The target is the bacterial UPF0102 protein HP555_13930: MKRVLTTVDIGRQGEQLAITFLKRQGYRIVARNYRKSFGEVDIIAQQKNTLVFVEVKTRQSTRFGTPFEAVDCRKQRQLSRIAQDYLQSHDSADVSARFDVIAVRLDRDGGLVGIDHLQNAFECIE

The starting binder is a nanobody, numbered sequentially along its chain: EVQLLESGGGEVQPGGSLRLSCAASGFTFSDALMSWYRQAPGKQREWVSYILPDGSTNYAESVKGRFTISRDNAKNTLYLQMSSLRAEDTAVYYCAKFEIWDTSGGFGYGQYVWGQGTLVTVKP

All structures and binding outcomes here are a model's predictions, and none is measured in an experiment.

What happens when the binder takes Pro53Leu in CDR2 and Tyr112Arg in CDR3? It scores far below the starting design, which remains the parent, the best design so far. In the parent, Pro53 rests against target Thr20, and binder Tyr112 hydrogen bonds to the backbone of target Leu112. The variant cannot be placed reliably on the target. Losing proline's rigidity could be responsible, as could trading an aromatic ring for a flexible, charged chain.

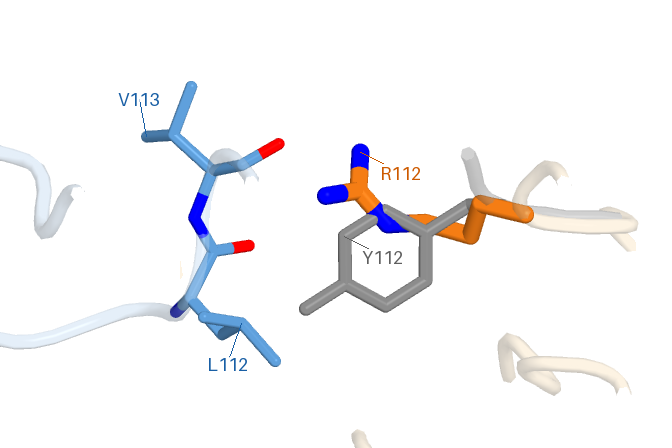
Tyr112Arg is overlaid on the parent's pose near target Leu112 and Val113, with the old side chain gray, the new one orange and target residues blue. In every panel, a dashed line is a polar contact in that particular model; a bond that most other predictions lack is treated as absent in the text.

How does the binder fare with Tyr50Ala in CDR2 and Ile100Val in CDR3? The pair is computed to be strongly unfavorable. The parent's Tyr50 hydrogen bonds to target Gln13 and lies against both Gln13 and Leu17, while its Ile100 touches target Phe21. Both changes trim side chains facing a target helix, which may explain why no dependable binding mode emerges.

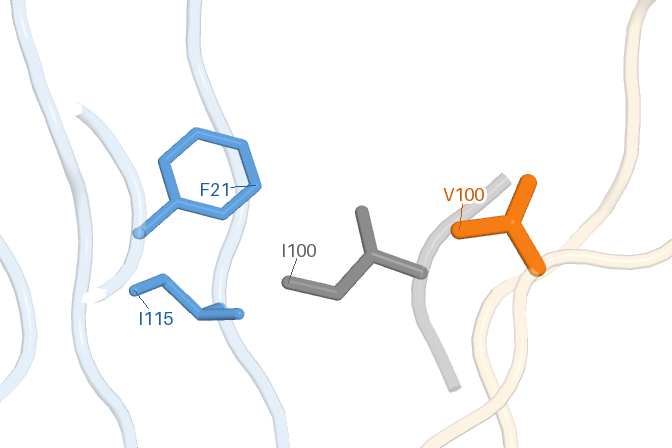
Ile100Val is laid onto the parent's pose beside target Phe21 and Ile115.

What about Tyr50Asp with Asn58Pro, both in CDR2? This step scores far below the parent. Both original side chains hydrogen bond to target Gln13, and without them the binder's position is uncertain. Aspartate lacks tyrosine's reach and proline cannot donate a hydrogen bond, so either change could plausibly undo this patch.

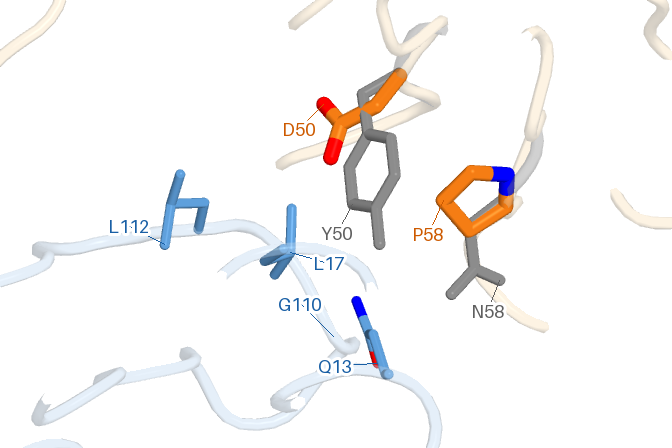
Tyr50Asp and Asn58Pro are superimposed on the parent's pose with target Gln13, Leu17, Gly110 and Leu112.

Where do Asp31Ser in CDR1 and Tyr59His in CDR2 leave the design? It scores below the parent, and both changes are dropped. Binder Asp31 only grazes target Arg24, and binder Tyr59 has no consistent partner on the target, yet the variant has no reliable placement. Losing a negative charge near arginine might matter, but such sparse contacts explain little.

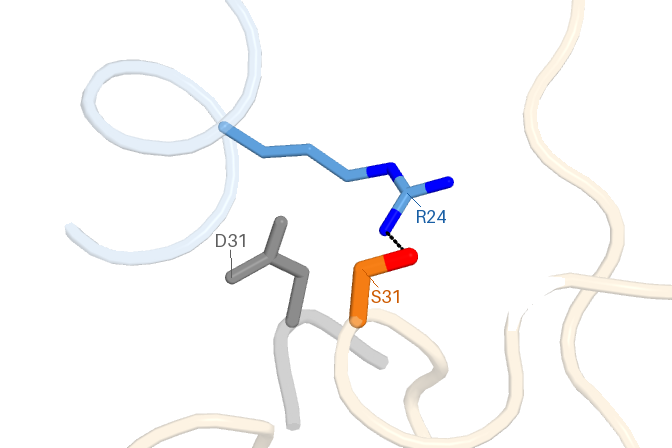
Asp31Ser is shown beside target Arg24.

What comes of Gly108Thr and Tyr109Ile, neighbors in CDR3? Together they score above the parent and are carried forward. Where Gly108 only brushed target residues 115 to 117, Thr108 sits against target Phe21 and forms a backbone hydrogen bond with target His117. Ile109, like the tyrosine before it, hardly reaches target Ile115 and Asp116.

Elsewhere, binder Leu33 gains contact with target Leu112, binder Tyr37 hydrogen bonds to that leucine's backbone, and binder Gly106 pairs with the backbone of target Gln119, though binder Tyr50 loses its packing against Gln13. Threonine favors an extended backbone and may help align CDR3 with the target's strand, but this step cannot separate the two changes.

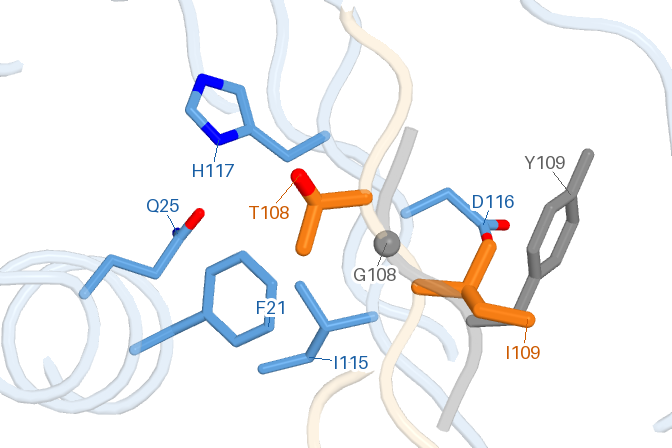
Gly108Thr and Tyr109Ile appear with target Phe21, Gln25, Ile115, Asp116 and His117.

How does this new parent respond to Asp31Glu in CDR1 and Gly110Lys in CDR3? The combination is computed to be highly unfavorable. The parent's Asp31 makes only glancing contact with target Arg24, whereas its Gly110 hydrogen bonds, backbone to backbone, with target Ile115. A lysine might crowd that close pairing, though with two changes and no trustworthy model of the complex, the cause stays open.

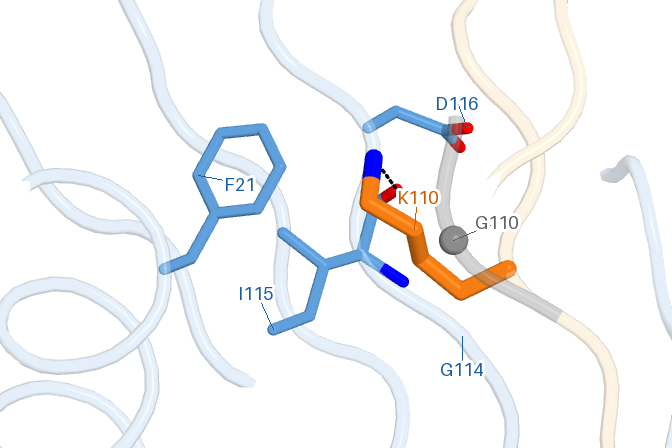
Gly110Lys is drawn with target Phe21, Gly114, Ile115 and Asp116.

What does Phe98Ile in CDR3 do alone? It scores far below the parent. Binder Phe98 lies against target Phe21, Leu112, Gly114 and Ile115, bridging helix and strand. Isoleucine is also hydrophobic, but it leaves the binder without a settled position, suggesting that this surface needs the breadth of a flat ring.

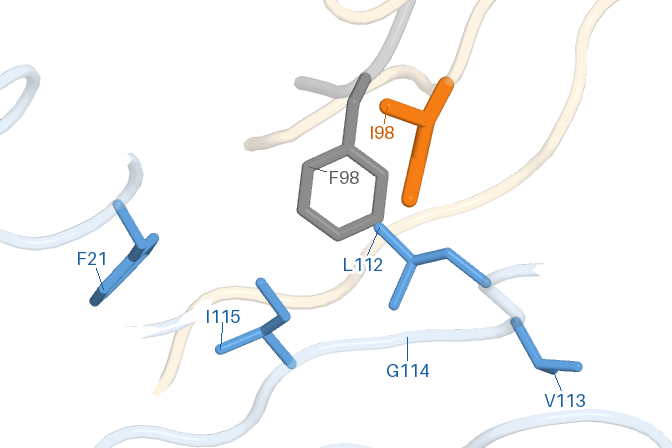
Phe98Ile is shown among target Phe21 and residues Leu112 through Ile115.

And Leu33Arg in CDR1, joined by Glu99Asp in CDR3? This variant also scores far below the parent. Binder Leu33 touches target Leu112, while binder Glu99 has no lasting contact with the target. No clear arrangement is predicted after the changes. Putting a charge against a nonpolar leucine is a likely cost, although the shorter acid might also disturb CDR3.

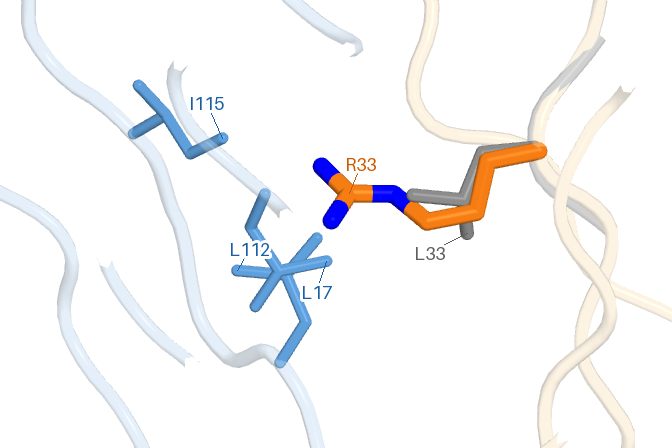
Leu33Arg is overlaid on the parent's pose near target Leu17, Leu112 and Ile115.

What is the effect of Asp102Glu in CDR3? It scores about level with the parent and is not kept. The aspartate just skims target Gln25, and the glutamate finds no regular partner. Keeping the charge while adding one carbon seems to matter little at this edge of the interface.

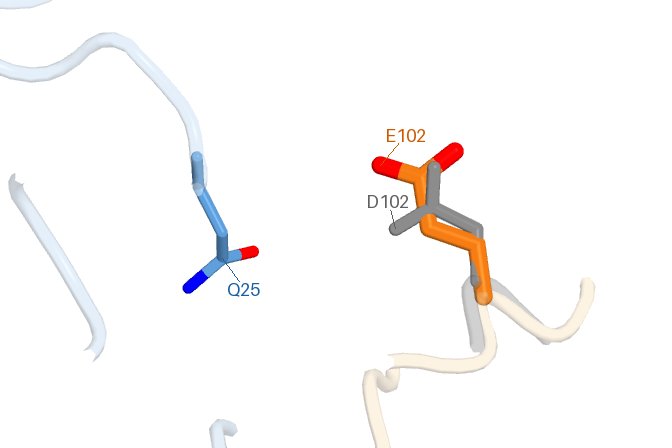
Asp102Glu appears beside target Gln25.

How does Ile109His in CDR3 compare? It is computed to be favorable, and the variant becomes the parent. Isoleucine made only faint contact with target Ile115 and Asp116, but histidine hydrogen bonds to Asp116. A polar ring that can donate a hydrogen bond probably suits this carboxylate better than a hydrocarbon does. Binder Thr108 also gains packing against target Gln25, while binder Tyr112 loses its bond to the target's backbone.

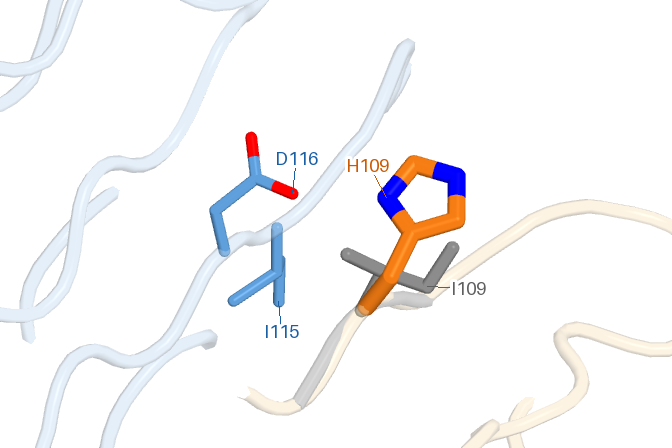
Ile109His is shown with target Ile115 and Asp116.

What follows from Ala32Trp in CDR1? The design scores above the parent and replaces it. Alanine had no consistent contact, whereas tryptophan lies against target Arg24, a pairing in which an aromatic face can attract the positive charge. Neighboring binder Asp31 now forms a salt bridge with the same arginine, and binder Tyr112 regains its hydrogen bond to the backbone of target Leu112. The ring may help hold Arg24 within the aspartate's reach.

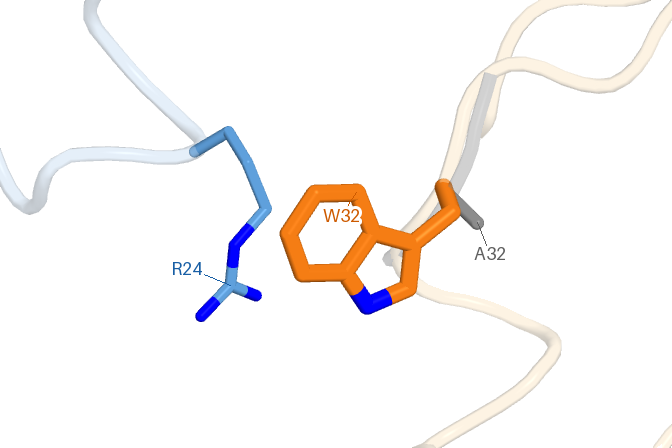
Ala32Trp is drawn next to target Arg24.

What if the binder takes Tyr112Trp in CDR3? The change is computed to be strongly unfavorable. The parent's tyrosine hydrogen bonds to the backbone of target Leu112, and with tryptophan the binder has no convincing placement. The larger ring lacks a hydroxyl, so it may both forfeit that bond and fit poorly.

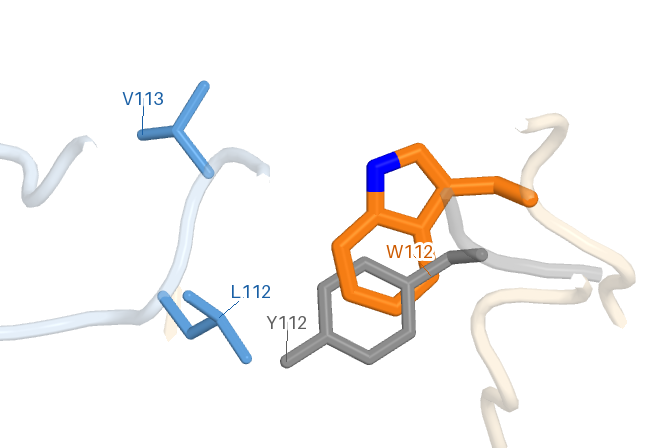
Tyr112Trp is laid onto the parent's pose beside target Leu112 and Val113.

How does Phe98Ile fare now that the parent carries His109 and Trp32? Again it scores far below the parent. The phenylalanine still covers target Phe21, Leu112, Gly114 and Ile115, and replacing it again leaves the complex uncertain. The added contacts elsewhere apparently cannot make up for this ring.

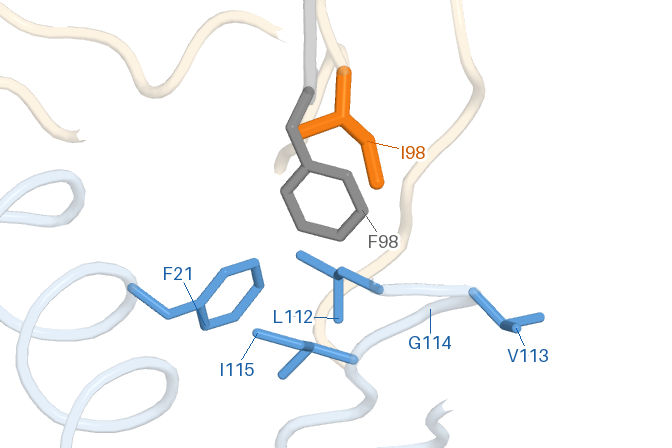
Phe98Ile is superimposed on the parent's pose with target Phe21 and residues Leu112 through Ile115.

What do Phe98Gln and Thr108His do together in CDR3? They are computed to be very unfavorable. In this parent, Thr108 touches target Phe21 and Gln25, hydrogen bonds to Gln25 and pairs with the backbone of target His117. Binder Phe98 also meets Phe21, so two of that ring's partners change at once, and no reliable fit remains. A polar amide on a nonpolar patch and a bulkier residue at 108 could each contribute.

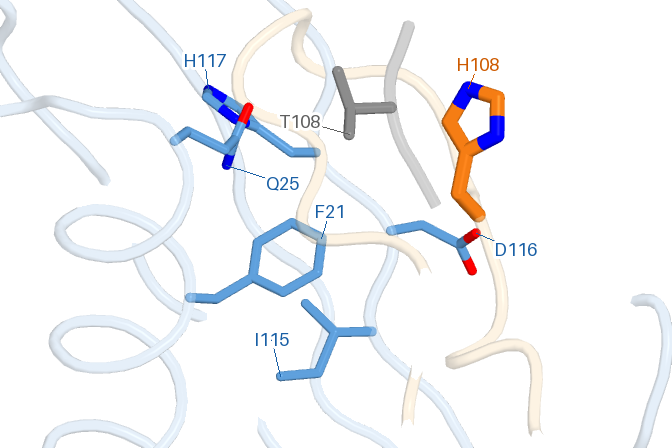
Thr108His is overlaid on the parent's pose among target Phe21, Gln25, Ile115, Asp116 and His117.

Where does Thr108Gly, a return to the starting residue, leave the binder? It scores far below the parent. Glycine keeps the backbone bond to target His117 but gives up threonine's contacts with target Phe21 and Gln25. Binder Phe98 also loses Phe21, and binder Ser56 loses its hydrogen bond to target Gln16, although binder Tyr112 gains packing against target Leu112. This single change shows that threonine matters in the model, probably through both its side-chain contacts and its restraint on the loop.

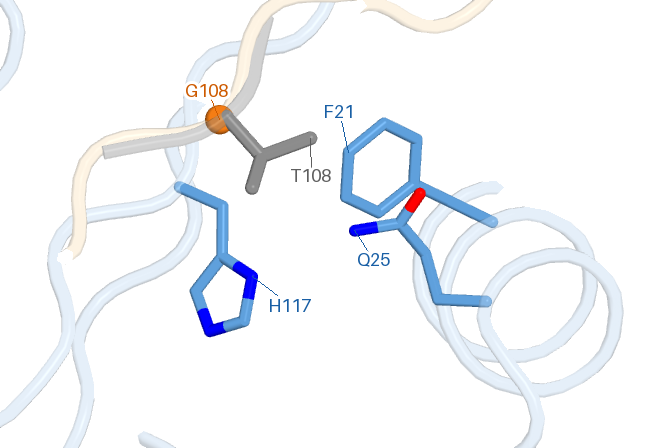
Thr108Gly appears with target Phe21, Gln25 and His117.

What does Phe98Leu bring to CDR3? It is computed to be highly unfavorable. The ring's contacts with target Phe21, Leu112, Gly114 and Ile115 give way to a complex the model cannot settle. Leucine branches at the same carbon as phenylalanine, so isoleucine's earlier branch point is unlikely to be the whole problem. Both substitutes lack a broad aromatic face.

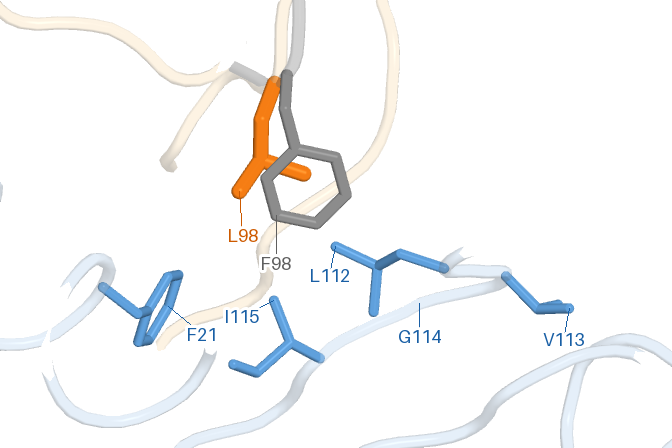
Phe98Leu is shown with target Phe21 and residues Leu112 through Ile115.

How about Phe98Gly with Gly110Ala, both in CDR3? The pair scores far below the parent, with no dependable binding mode. One change removes the ring spanning the target's helix and strand, and the other adds a methyl where the binder's backbone bonds to target Ile115. Since replacing Phe98 is costly even alone, the alanine's own effect is unknown.

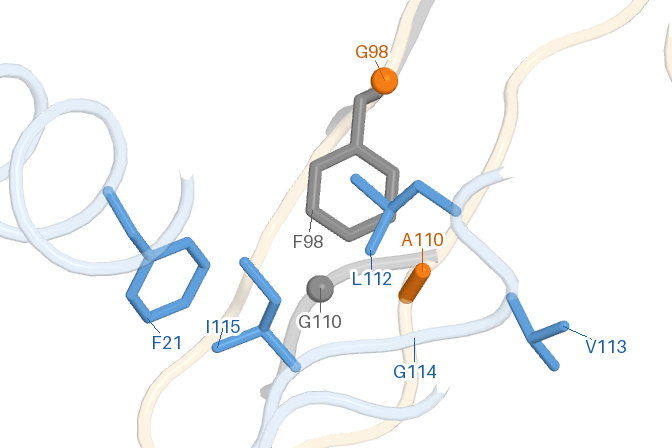
Phe98Gly and Gly110Ala are laid onto the parent's pose near target Phe21 and residues Leu112 through Ile115.

What happens with Phe98Met? It scores below the parent, though less severely than the other changes at this position, and is not kept. Of the ring's partners, methionine retains only target Leu112. Binder Trp32 picks up target Thr20 and Phe21, and binder Tyr112 settles against target Leu112, while binder Ile100 loses target Gln25. A long, flexible nonpolar chain may adapt better than a branched one and still fall short of the ring.

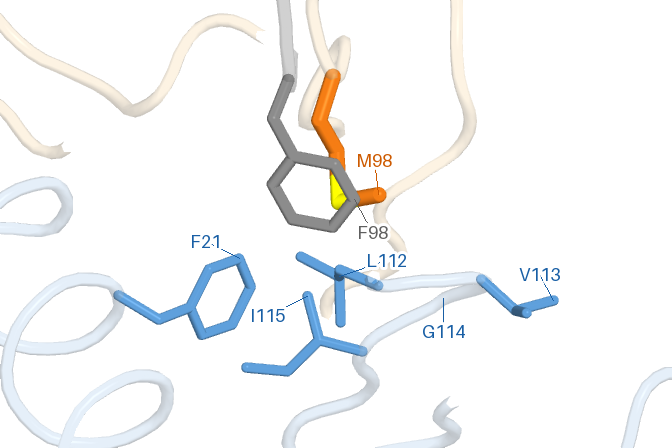
Phe98Met is drawn among target Phe21 and residues Leu112 through Ile115.

The best design overall carries Ala32Trp, Gly108Thr and Tyr109His, the last reached by way of isoleucine. It scores far above the start, and its interface is predicted with confidence.

Its sequence is: EVQLLESGGGEVQPGGSLRLSCAASGFTFSDWLMSWYRQAPGKQREWVSYILPDGSTNYAESVKGRFTISRDNAKNTLYLQMSSLRAEDTAVYYCAKFEIWDTSGGFTHGQYVWGQGTLVTVKP

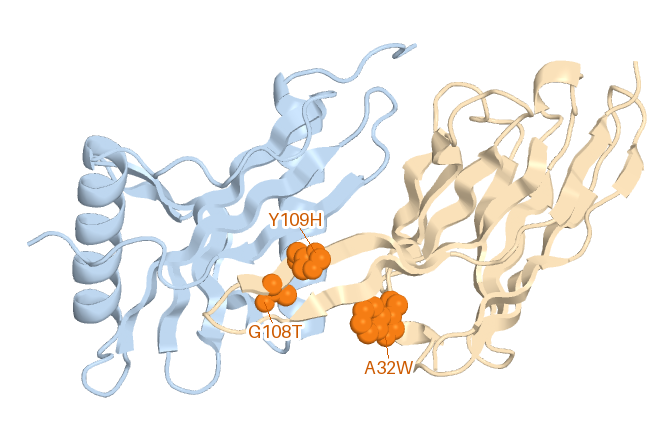
The whole final complex shows the target in pale blue and the binder in pale orange, with the changed side chains Trp32, Thr108 and His109 as orange spheres.

So what does this target want from a binder? The predictions favor a CDR3 that covers the nonpolar surface around target Phe21 while running alongside the target's strand. Phenylalanine at binder position 98 and threonine at 108 have the clearest support, with Ile100 packing nearby. The backbones of binder residues 106, 108 and 110 pair with target Gln119, His117 and Ile115, respectively. At binder position 109, histidine is preferred to isoleucine beside target Asp116, although the final model shows packing there rather than the earlier hydrogen bond.

Around that core, the predictions favor tryptophan at binder position 32 and aspartate at 31 to engage target Arg24. Target Leu112 is met by the binder's nonpolar Leu33, and its backbone by hydrogen bonds from binder Tyr37 and Tyr112. Binder Tyr50, Leu52, Pro53 and Ser56 line the target's helix, and framework Trp47 covers the target loop from Asp109 to Gly111.

The changes most clearly computed to be unfavorable are an aliphatic side chain at binder position 98, glycine at 108 and tryptophan at 112. Shrinking Tyr50, putting a charge at 33 or adding a side chain at Gly110 also looks best avoided, though that evidence comes only from paired changes.